Designing a minibinder against a GDSL-like protein

The site on this GDSL-like protein from unclassified Pelagibacteraceae mixes acidic side chains, exposed hydrophobic groups and loops with backbone available for hydrogen bonding. A binder must cover the greasy parts while giving partners to the polar groups it takes away from water. All structures and outcomes here are computed, with no measured affinity behind them.

The target sequence is: MKRVLIFGDSNSWGYTDQDNGHRYEKRWPVLLNQELIQKGINIEILEDCLPGRTTNIDDLQDGTHLNGAKVLKSSLLSHSPIDFVLILLGTNDLKIRFQRSAENIADGIKELIQIVFETNSGTGSWHDQNKSKLIIICPPALGEKSNDPTWLNFDEWVGGLDKSKQLYYSFEKVCSHMGVDLIDASQFCQSSNIDPIHWSKPMHQKFSQNLAKILEQKIKL

The starting binder, 91 residues long, is: GLDLARLADAGLSEEELDPEFAALLAAYTMEETIDVYLSQVRSQAHLEVINAYLNYAAKNVPPEEKDEVARLRARFIEFKHAFNRKNQVYF

Backbone model:
């Protein structure tokens, strides 16, 4: 059985553009599991996704528990053995209060990569020193409404749209230099026109279908 | 202040207002309406009502009232952050 840990934020948790914070039961990690099983892959998807999670920066306003780098090692070990870790983070780092460039956010991804490389969460016994394989997923850009002054949360996200369009370039530099697989979610995913931070329900299905094809190929290797 | 008749003239229909908010507008000033309604906020939908009204007011009040609208927006943003933190609304 292949074990895959998803380490993500609200869009992986299933906060959609419609349900006012009710968790979407057909969120993309659930659909991904179903689709891989249908492809004949014996797989277990493990979810560790938290609305508000950043890559590696403390949120002094909303809580330091949201810092992904502070909790990743514990998640890796408690869920071990893990064949693949999928990290989909970066969107919350765009909030204006963090004052982060796209390069700063990619440095946060670099720290998460280092944690996975240093943690014995891979296949085998507790005493083996195997590492999990790692795939970074770069989130899609924010929706255009994120730059509309009339949007409820404009004050929190202003400037984030332009930075979000630069994320992939910065992620690609980090992942290429560290030898880590990178998936560009924007190739088959986009943020909602209604809630420009979050994904629509149809987008959960579209994203899971495309990711399942990619992950199937990586599992066969 | 803005009342229901002025809102309708500017194209903000009664269907776009929460009935509780509209009732307060009929009875109170802009500031009083905001104060009372903020005490009754229970959800993101309530925050959206206030946001829509303040957006409308920013476009439509006379110049001498624009500073009041700006002060009310600043107070709303502060309340929104406190409300979201208390209710663990972060995404």
């Amino acid at each position: 059985m292949k074990r895959v840990l998803i380490f993500g934020d609200s869009n992986s948790w299933g906060y959609t553009d419609q349900d006012n914070g009710h968790r979407y039961e057909k969120r993309w990690p659930v659909l991904l599991n179903q689709e891989l099983i249908q492809k004949g892959i014996n797989i277990e998807i493990l979810e560790d996704c938290l609305p508000g999670r950043t890559t590696n920066i403390d949120d002094l306003q909303d809580g330091t528990h949201l810092n992904g780098a502070k909790v990743l090692k514990s998640s890796l070990l408690s869920h071990s053995p893990i064949d693949f870790v999928l990290i989909l983070l970066g969107t919350n780092d765009l909030k204006i209060r963090f004052q982060r460039s796209a390069e700063n956010i990619a440095d946060g991804i670099k720290e998460l990569i280092q944690i996975v490389f240093e943690t014995n969460s891979g296949t085998g016994s507790w005493h083996d020193q195997n590492k999990s394989k790692l795939i970074i997923i770069c989130p899609p850009a924010l929706g255009e409404k994120s730059n509309d002054p009339t949007w409820l949360n404009f004050d929190e996200w202003v400037g984030g749209l332009d930075k979000s369009k630069q994320l992939y370039y910065s992620f690609e530099k980090v992942c290429s230099h560290m030898g880590v697989d990178l998936i560009d979610a924007s190739q088959f995913c986009q943020s909602s026109n209604i809630d420009p931070i979050h994904w629509s329900k149809p987008m959960h299905q579209k994203f899971s279908q495309n990711l399942a094809k990619i992950l199937e190929q990586k599992i066969k290797l | 202040g803005l009342d229901l008749a002025r809102l309708a003239d500017a194209g903000l229909s009664e269907e776009e207002l929460d009935p509780e908010f509209a009732a307060l507008l009929a009875a109170y000033t802009m500031e009083e309406t905001i104060d009372v309604y903020l005490s009754q906020v229970r959800s993101q939908a309530h925050l959206e009502v206030i946001n829509a009204y303040l957006n409308y007011a920013a476009k439509n009040v006379p110049p001498e009232e624009k500073d009041e609208v700006a002060r009310l927006r600043a107070r709303f943003i502060e309340f929104k952050h406190a409300f979201n933190r208390k209710n663990q609304v972060y995404f």

Each trial changes the parent, meaning the best design so far.

Trial 1. Binder S43 lies in a loop and grazes target N20. Does S43F help or hurt?

Prediction: It hurts badly. No reliable bound arrangement emerges, perhaps because a bulky ring fits poorly beside this polar target loop.

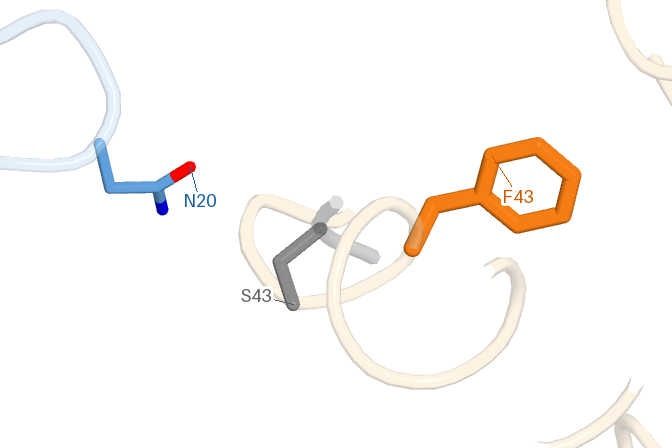
S43F near target N20, with the old side chain gray, the new one orange and target residues blue. These views use one predicted model apiece and draw its polar contacts as dashes; some don't hold up in repeat predictions, and the text doesn't count them.

Trial 2. Binder L47 and N51 in helix 4 and F76 in helix 5 all rest against target L152, and N51 hydrogen-bonds to the backbone of target T150. Do L47V, N51P and F76L render the binder less effective?

Prediction: Yes, far less effective. The binder cannot be placed with confidence. Proline removes the bonding amide and probably distorts the helix, while the other changes shrink the cover over L152. Any could be responsible.

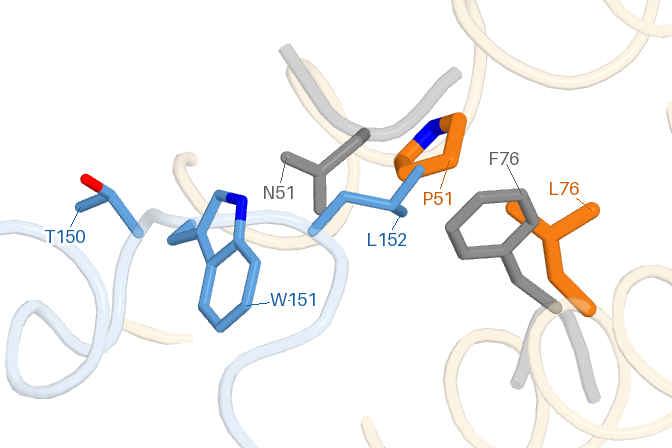
N51P and F76L beside target T150, W151 and L152.

Trial 3. Binder I77 in helix 5 touches target D155. In the binder's tail, Y90 lies against target D62, H65 and L66, while F91 meets target Y15 and H198 and bonds through its backbone to S10. Would the I77W, Y90A, F91Y variant bind more weakly or more strongly?

Prediction: More weakly, most likely. W77 still touches D155, and Y91 keeps its packing while trading the S10 bond for bonds to target K95 and N153. A90 reaches only D62, so uncovering H65 and L66 is a plausible cost.

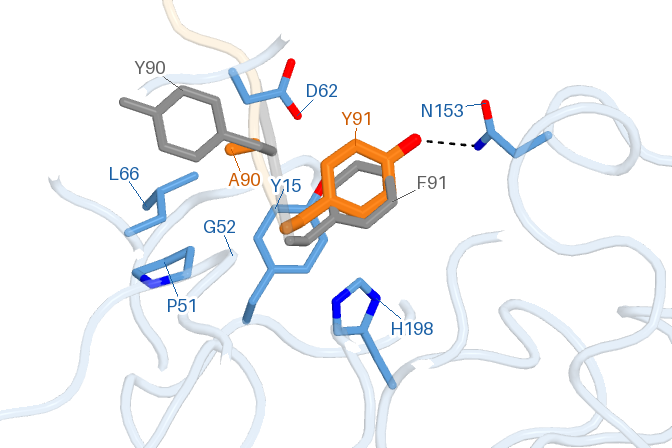
F91Y and Y90A among target Y15, D62, L66, N153 and H198.

Trial 4. Binder E48 in helix 4 presses against target L152. Does E48N help or hurt?

Prediction: It helps, and the variant becomes the parent. N48 only brushes L152, and binder I77 loses touch with target D155, so added contact is not the explanation. Removing a negative charge from a region that includes target D155 and E156 may be.

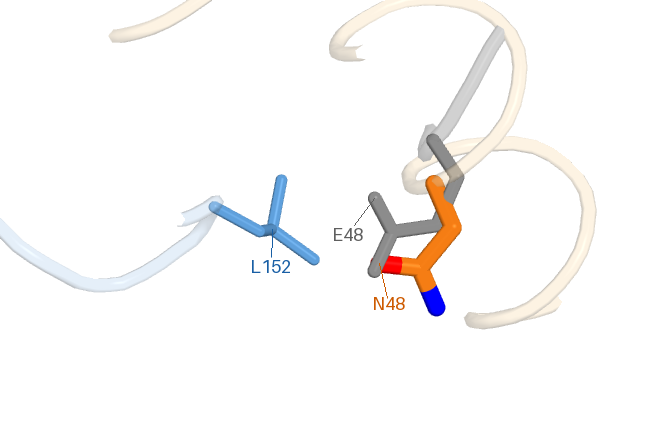
E48N next to target L152.

Trial 5. Binder S43 grazes target N20, and F91 sits against target Y15, I197 and H198. Do S43L and F91W make the binder less effective?

Prediction: Yes, much less. L43 has no lasting contact. W91 keeps the old partners, adds target N153 and W157, and bonds through its backbone to S10, G52 and N92. Those gains leave the result unexplained, though both trials with a large hydrophobic residue at 43 have fared badly.

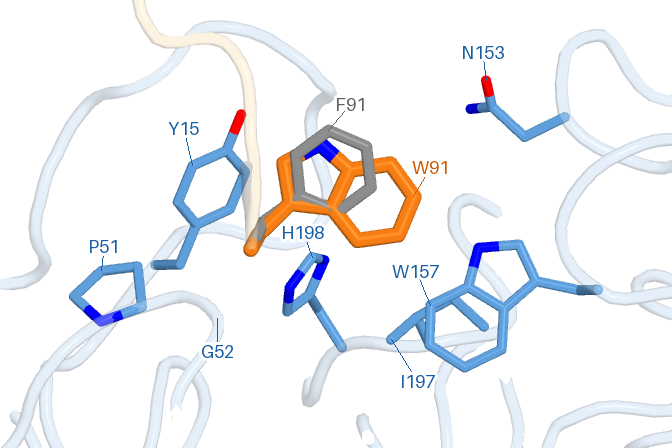
F91W among target Y15, N153, W157, I197 and H198.

Trial 6. Binder R85 in helix 5 just reaches target Q61, and V89 in the tail has no persistent partner. Would R85K with V89L weaken or strengthen binding?

Prediction: Probably strengthen it, and both changes enter the parent. K85 hydrogen-bonds to the Q61 backbone, L89 settles against target Y15, and binder I77 regains target D155. Leucine's longer reach toward an aromatic ring seems useful, but neither change is tested alone.

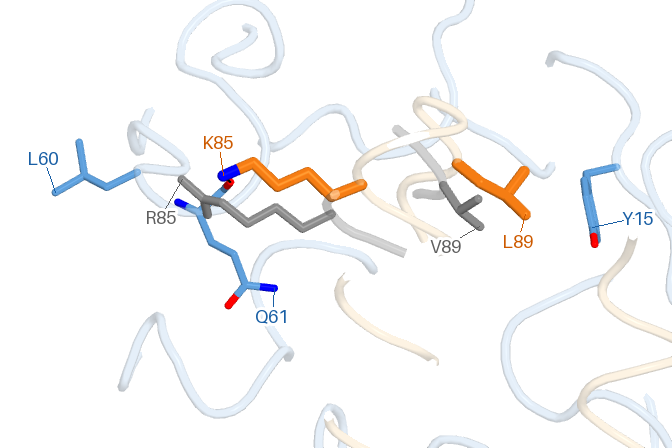
R85K and V89L near target Y15, L60 and Q61.

Trial 7. Binder N48 makes only glancing contact with target L152. Does N48H help or hurt?

Prediction: It hurts, so the parent stands. H48 packs against L152, but binder I77 again loses target D155. The ring may nudge the helices, although trial 4 improves despite that same loss.

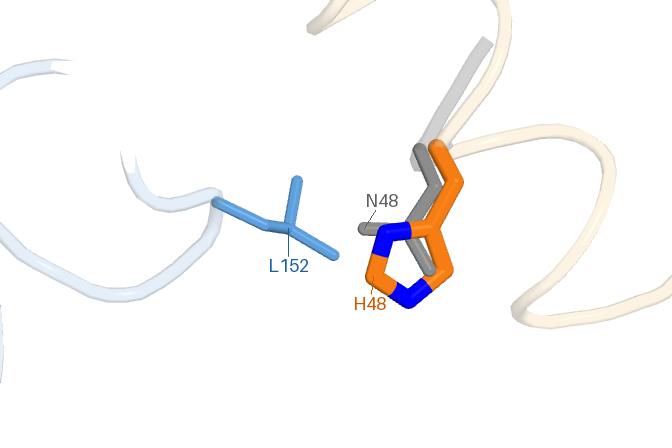
N48H next to target L152.

Trial 8. Binder N48 brushes target L152, K85 bonds to the target Q61 backbone, and F91 meets target Y15, I197 and H198. Do N48H, K85R and F91I reduce the binder's effectiveness?

Prediction: Yes, it is less effective. H48 rests on L152, R85 preserves the Q61 bond, and I91 keeps Y15 and H198 but gives up I197. Since N48H loses on its own, the other changes need not be at fault.

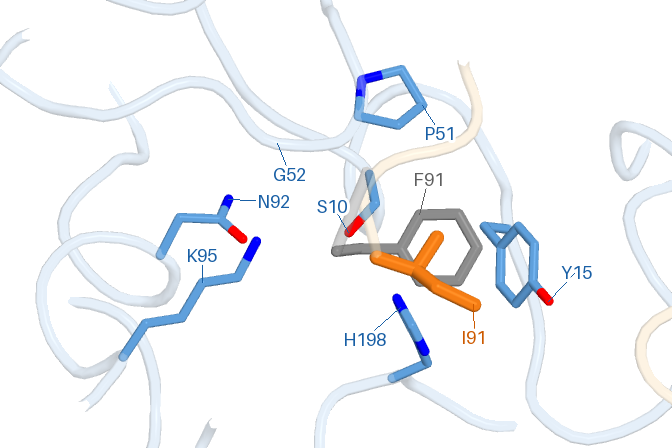
F91I with target S10, Y15, K95 and H198.

Trial 9. Binder N51 and N55, a turn apart in helix 4, both hydrogen-bond to the target T150 backbone. N51 also touches target L152, and N55 packs against T150. Would the N51F, N55D variant bind more weakly or more strongly?

Prediction: Far more weakly, with no dependable binding geometry. Asparagine can donate a hydrogen bond to a backbone carbonyl, whereas the side chains of phenylalanine and charged aspartate cannot. The pair probably removes an anchor.

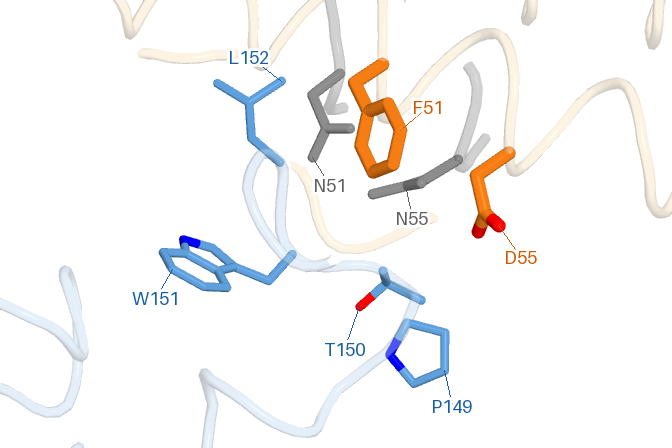
N51F and N55D beside target P149, T150, W151 and L152.

Trial 10. Binder N48 still only skims target L152. Does restoring glutamate, N48E, help or hurt?

Prediction: It hurts greatly. E48 packs against L152, and binder Y90 gains contact with target P51 and a bond to H65. However, the parent's hydrogen bonds from binder S43, Q44 and A45 to target N20 disappear. As in trial 4, negative charge here seems unwelcome.

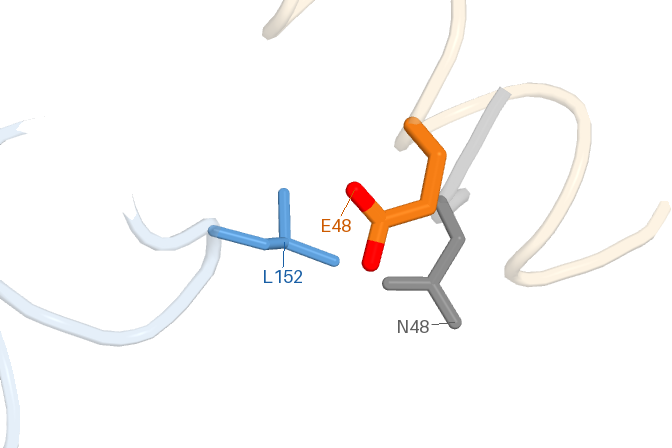
N48E next to target L152.

Trial 11. Binder P62 lies in a loop with no regular target contact, while F91 touches target Y15, I197 and H198. Do P62G and F91I leave the binder less effective?

Prediction: Yes, less effective. G62 remains off the interface, and I91 loses I197 while gaining a backbone bond to target S10. Glycine may loosen the binder's loop, but the two effects cannot be separated.

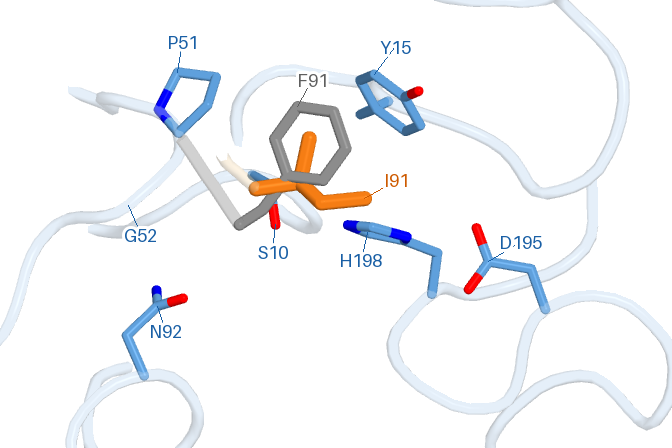
F91I with target S10, Y15 and H198.

Trial 12. In helix 4, binder A45 bonds through its backbone to target N20, and N55 touches target T150 and bonds to its backbone. Would A45L with N55T bind more weakly or more strongly?

Prediction: Much more weakly, and no trustworthy complex forms. Threonine is shorter than asparagine and may not reach the T150 backbone, while leucine may crowd the N20 loop.

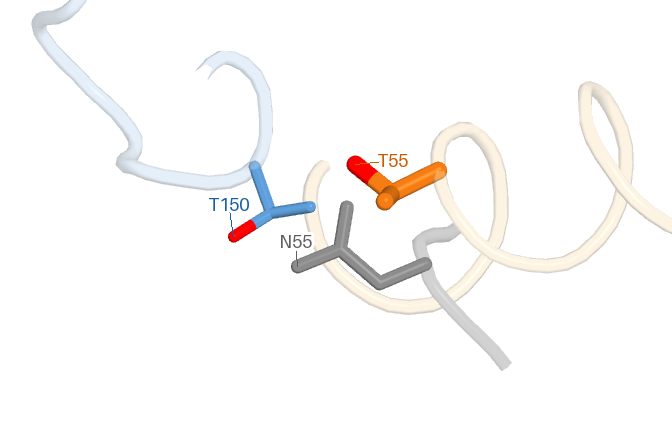
N55T beside target T150.

Trial 13. Binder T33 in helix 3 has no stable target contact, N48 grazes target L152, and F91 meets target Y15, I197 and H198. Do T33V, N48H and F91I together help or hurt?

Prediction: They help, and all three pass into the parent. H48 packs against L152, and I91 keeps Y15 and H198, loses I197 and bonds through its backbone to target K95. V33 stays off the interface. It might stabilize the binder's fold, but the contacts do not reveal why this combination succeeds where trial 8 does not.

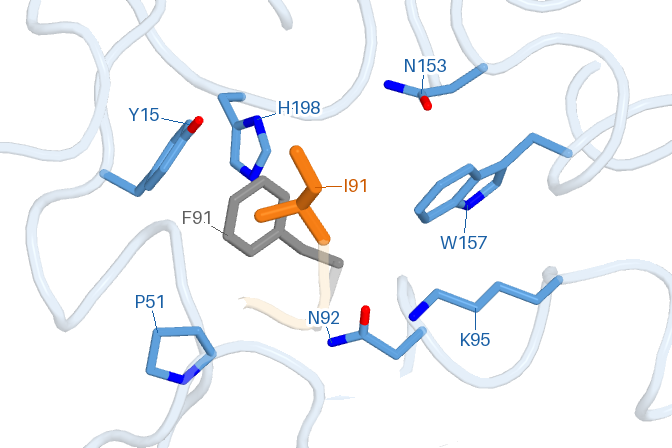
F91I with target Y15, K95 and H198.

Trial 14. Binder I91 lies against target Y15 and H198, with a backbone bond to target K95. Does I91F render the binder less effective?

Prediction: Yes, less effective. F91 keeps those contacts and recovers target I197, and binder Y90 gains a bond to target H65. Yet binder residues 43 to 45 lose their bonds to target N20. In this parent, the larger ring may shift the binder at a cost to the other end of the interface.

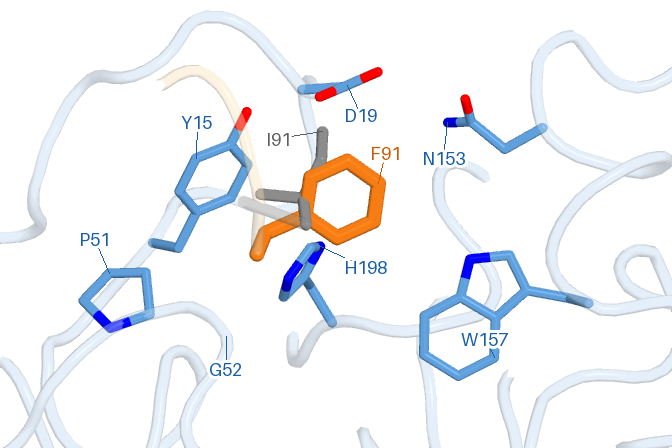
I91F with target Y15, W157 and H198.

Trial 15. Binder S43 hydrogen-bonds to target N20. Y90 covers target D62, H65 and L66 and bonds to the G52 and D62 backbones, while I91 touches Y15 and H198 and bonds to K95. Would the S43F, Y90M, I91L variant bind more weakly or more strongly?

Prediction: Far more weakly, with no credible placement on the target. S43F does this alone in trial 1, so little can be concluded about the tail changes.

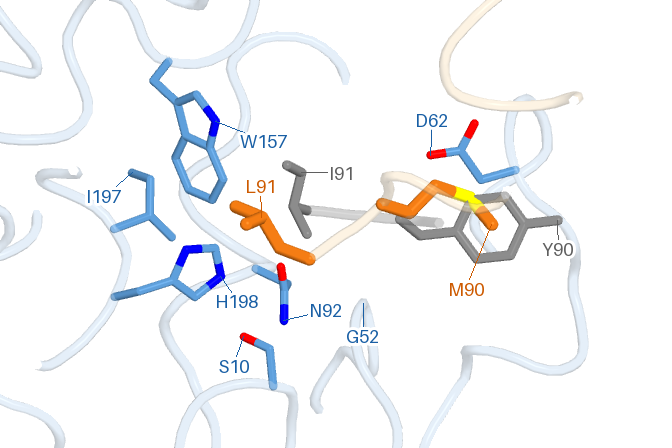
I91L and Y90M near target G52, D62, W157 and H198.

The best design comes from trial 13. It differs from the start by T33V, E48H, R85K, V89L and F91I, and is predicted to bind far better, with a confidently modelled interface.

Its sequence is: GLDLARLADAGLSEEELDPEFAALLAAYTMEEVIDVYLSQVRSQAHLHVINAYLNYAAKNVPPEEKDEVARLRARFIEFKHAFNKKNQLYI

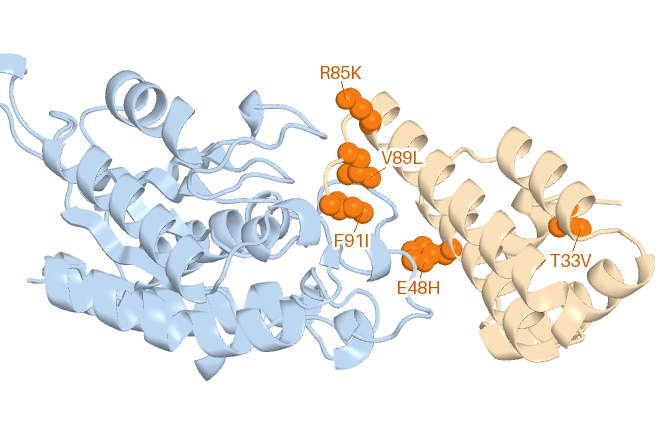
The final complex, with the target pale blue, the binder pale orange and side chains that differ from the start as orange spheres.

The predictions favor a binder that surrounds target L152 with hydrophobic L47 and F76 and offers the target T150 backbone the amides of N51 and N55. Binder K80 bonds to target L152 and N153 and forms a salt bridge with D155, which H81 also bonds to, though neither binder position is varied. Position 43 appears to need a small polar side chain, with the backbone of residues 44 and 45 joining it at target N20. Near the tail, the favored arrangement has K85 bonding to target Q61, L89 on Y15, aromatic Y90 across D62, H65 and L66, and a hydrophobic residue 91 against Y15 and H198, where isoleucine beats phenylalanine in the final background.

The predictions argue against bulky hydrophobic groups at 43, glutamate at 48 and replacement of the T150-binding asparagines, although those are only altered alongside other changes. Histidine at 48 loses to asparagine as a single change and wins only in combination, so it needs judging in context. Extra contacts alone do not assure better predicted binding.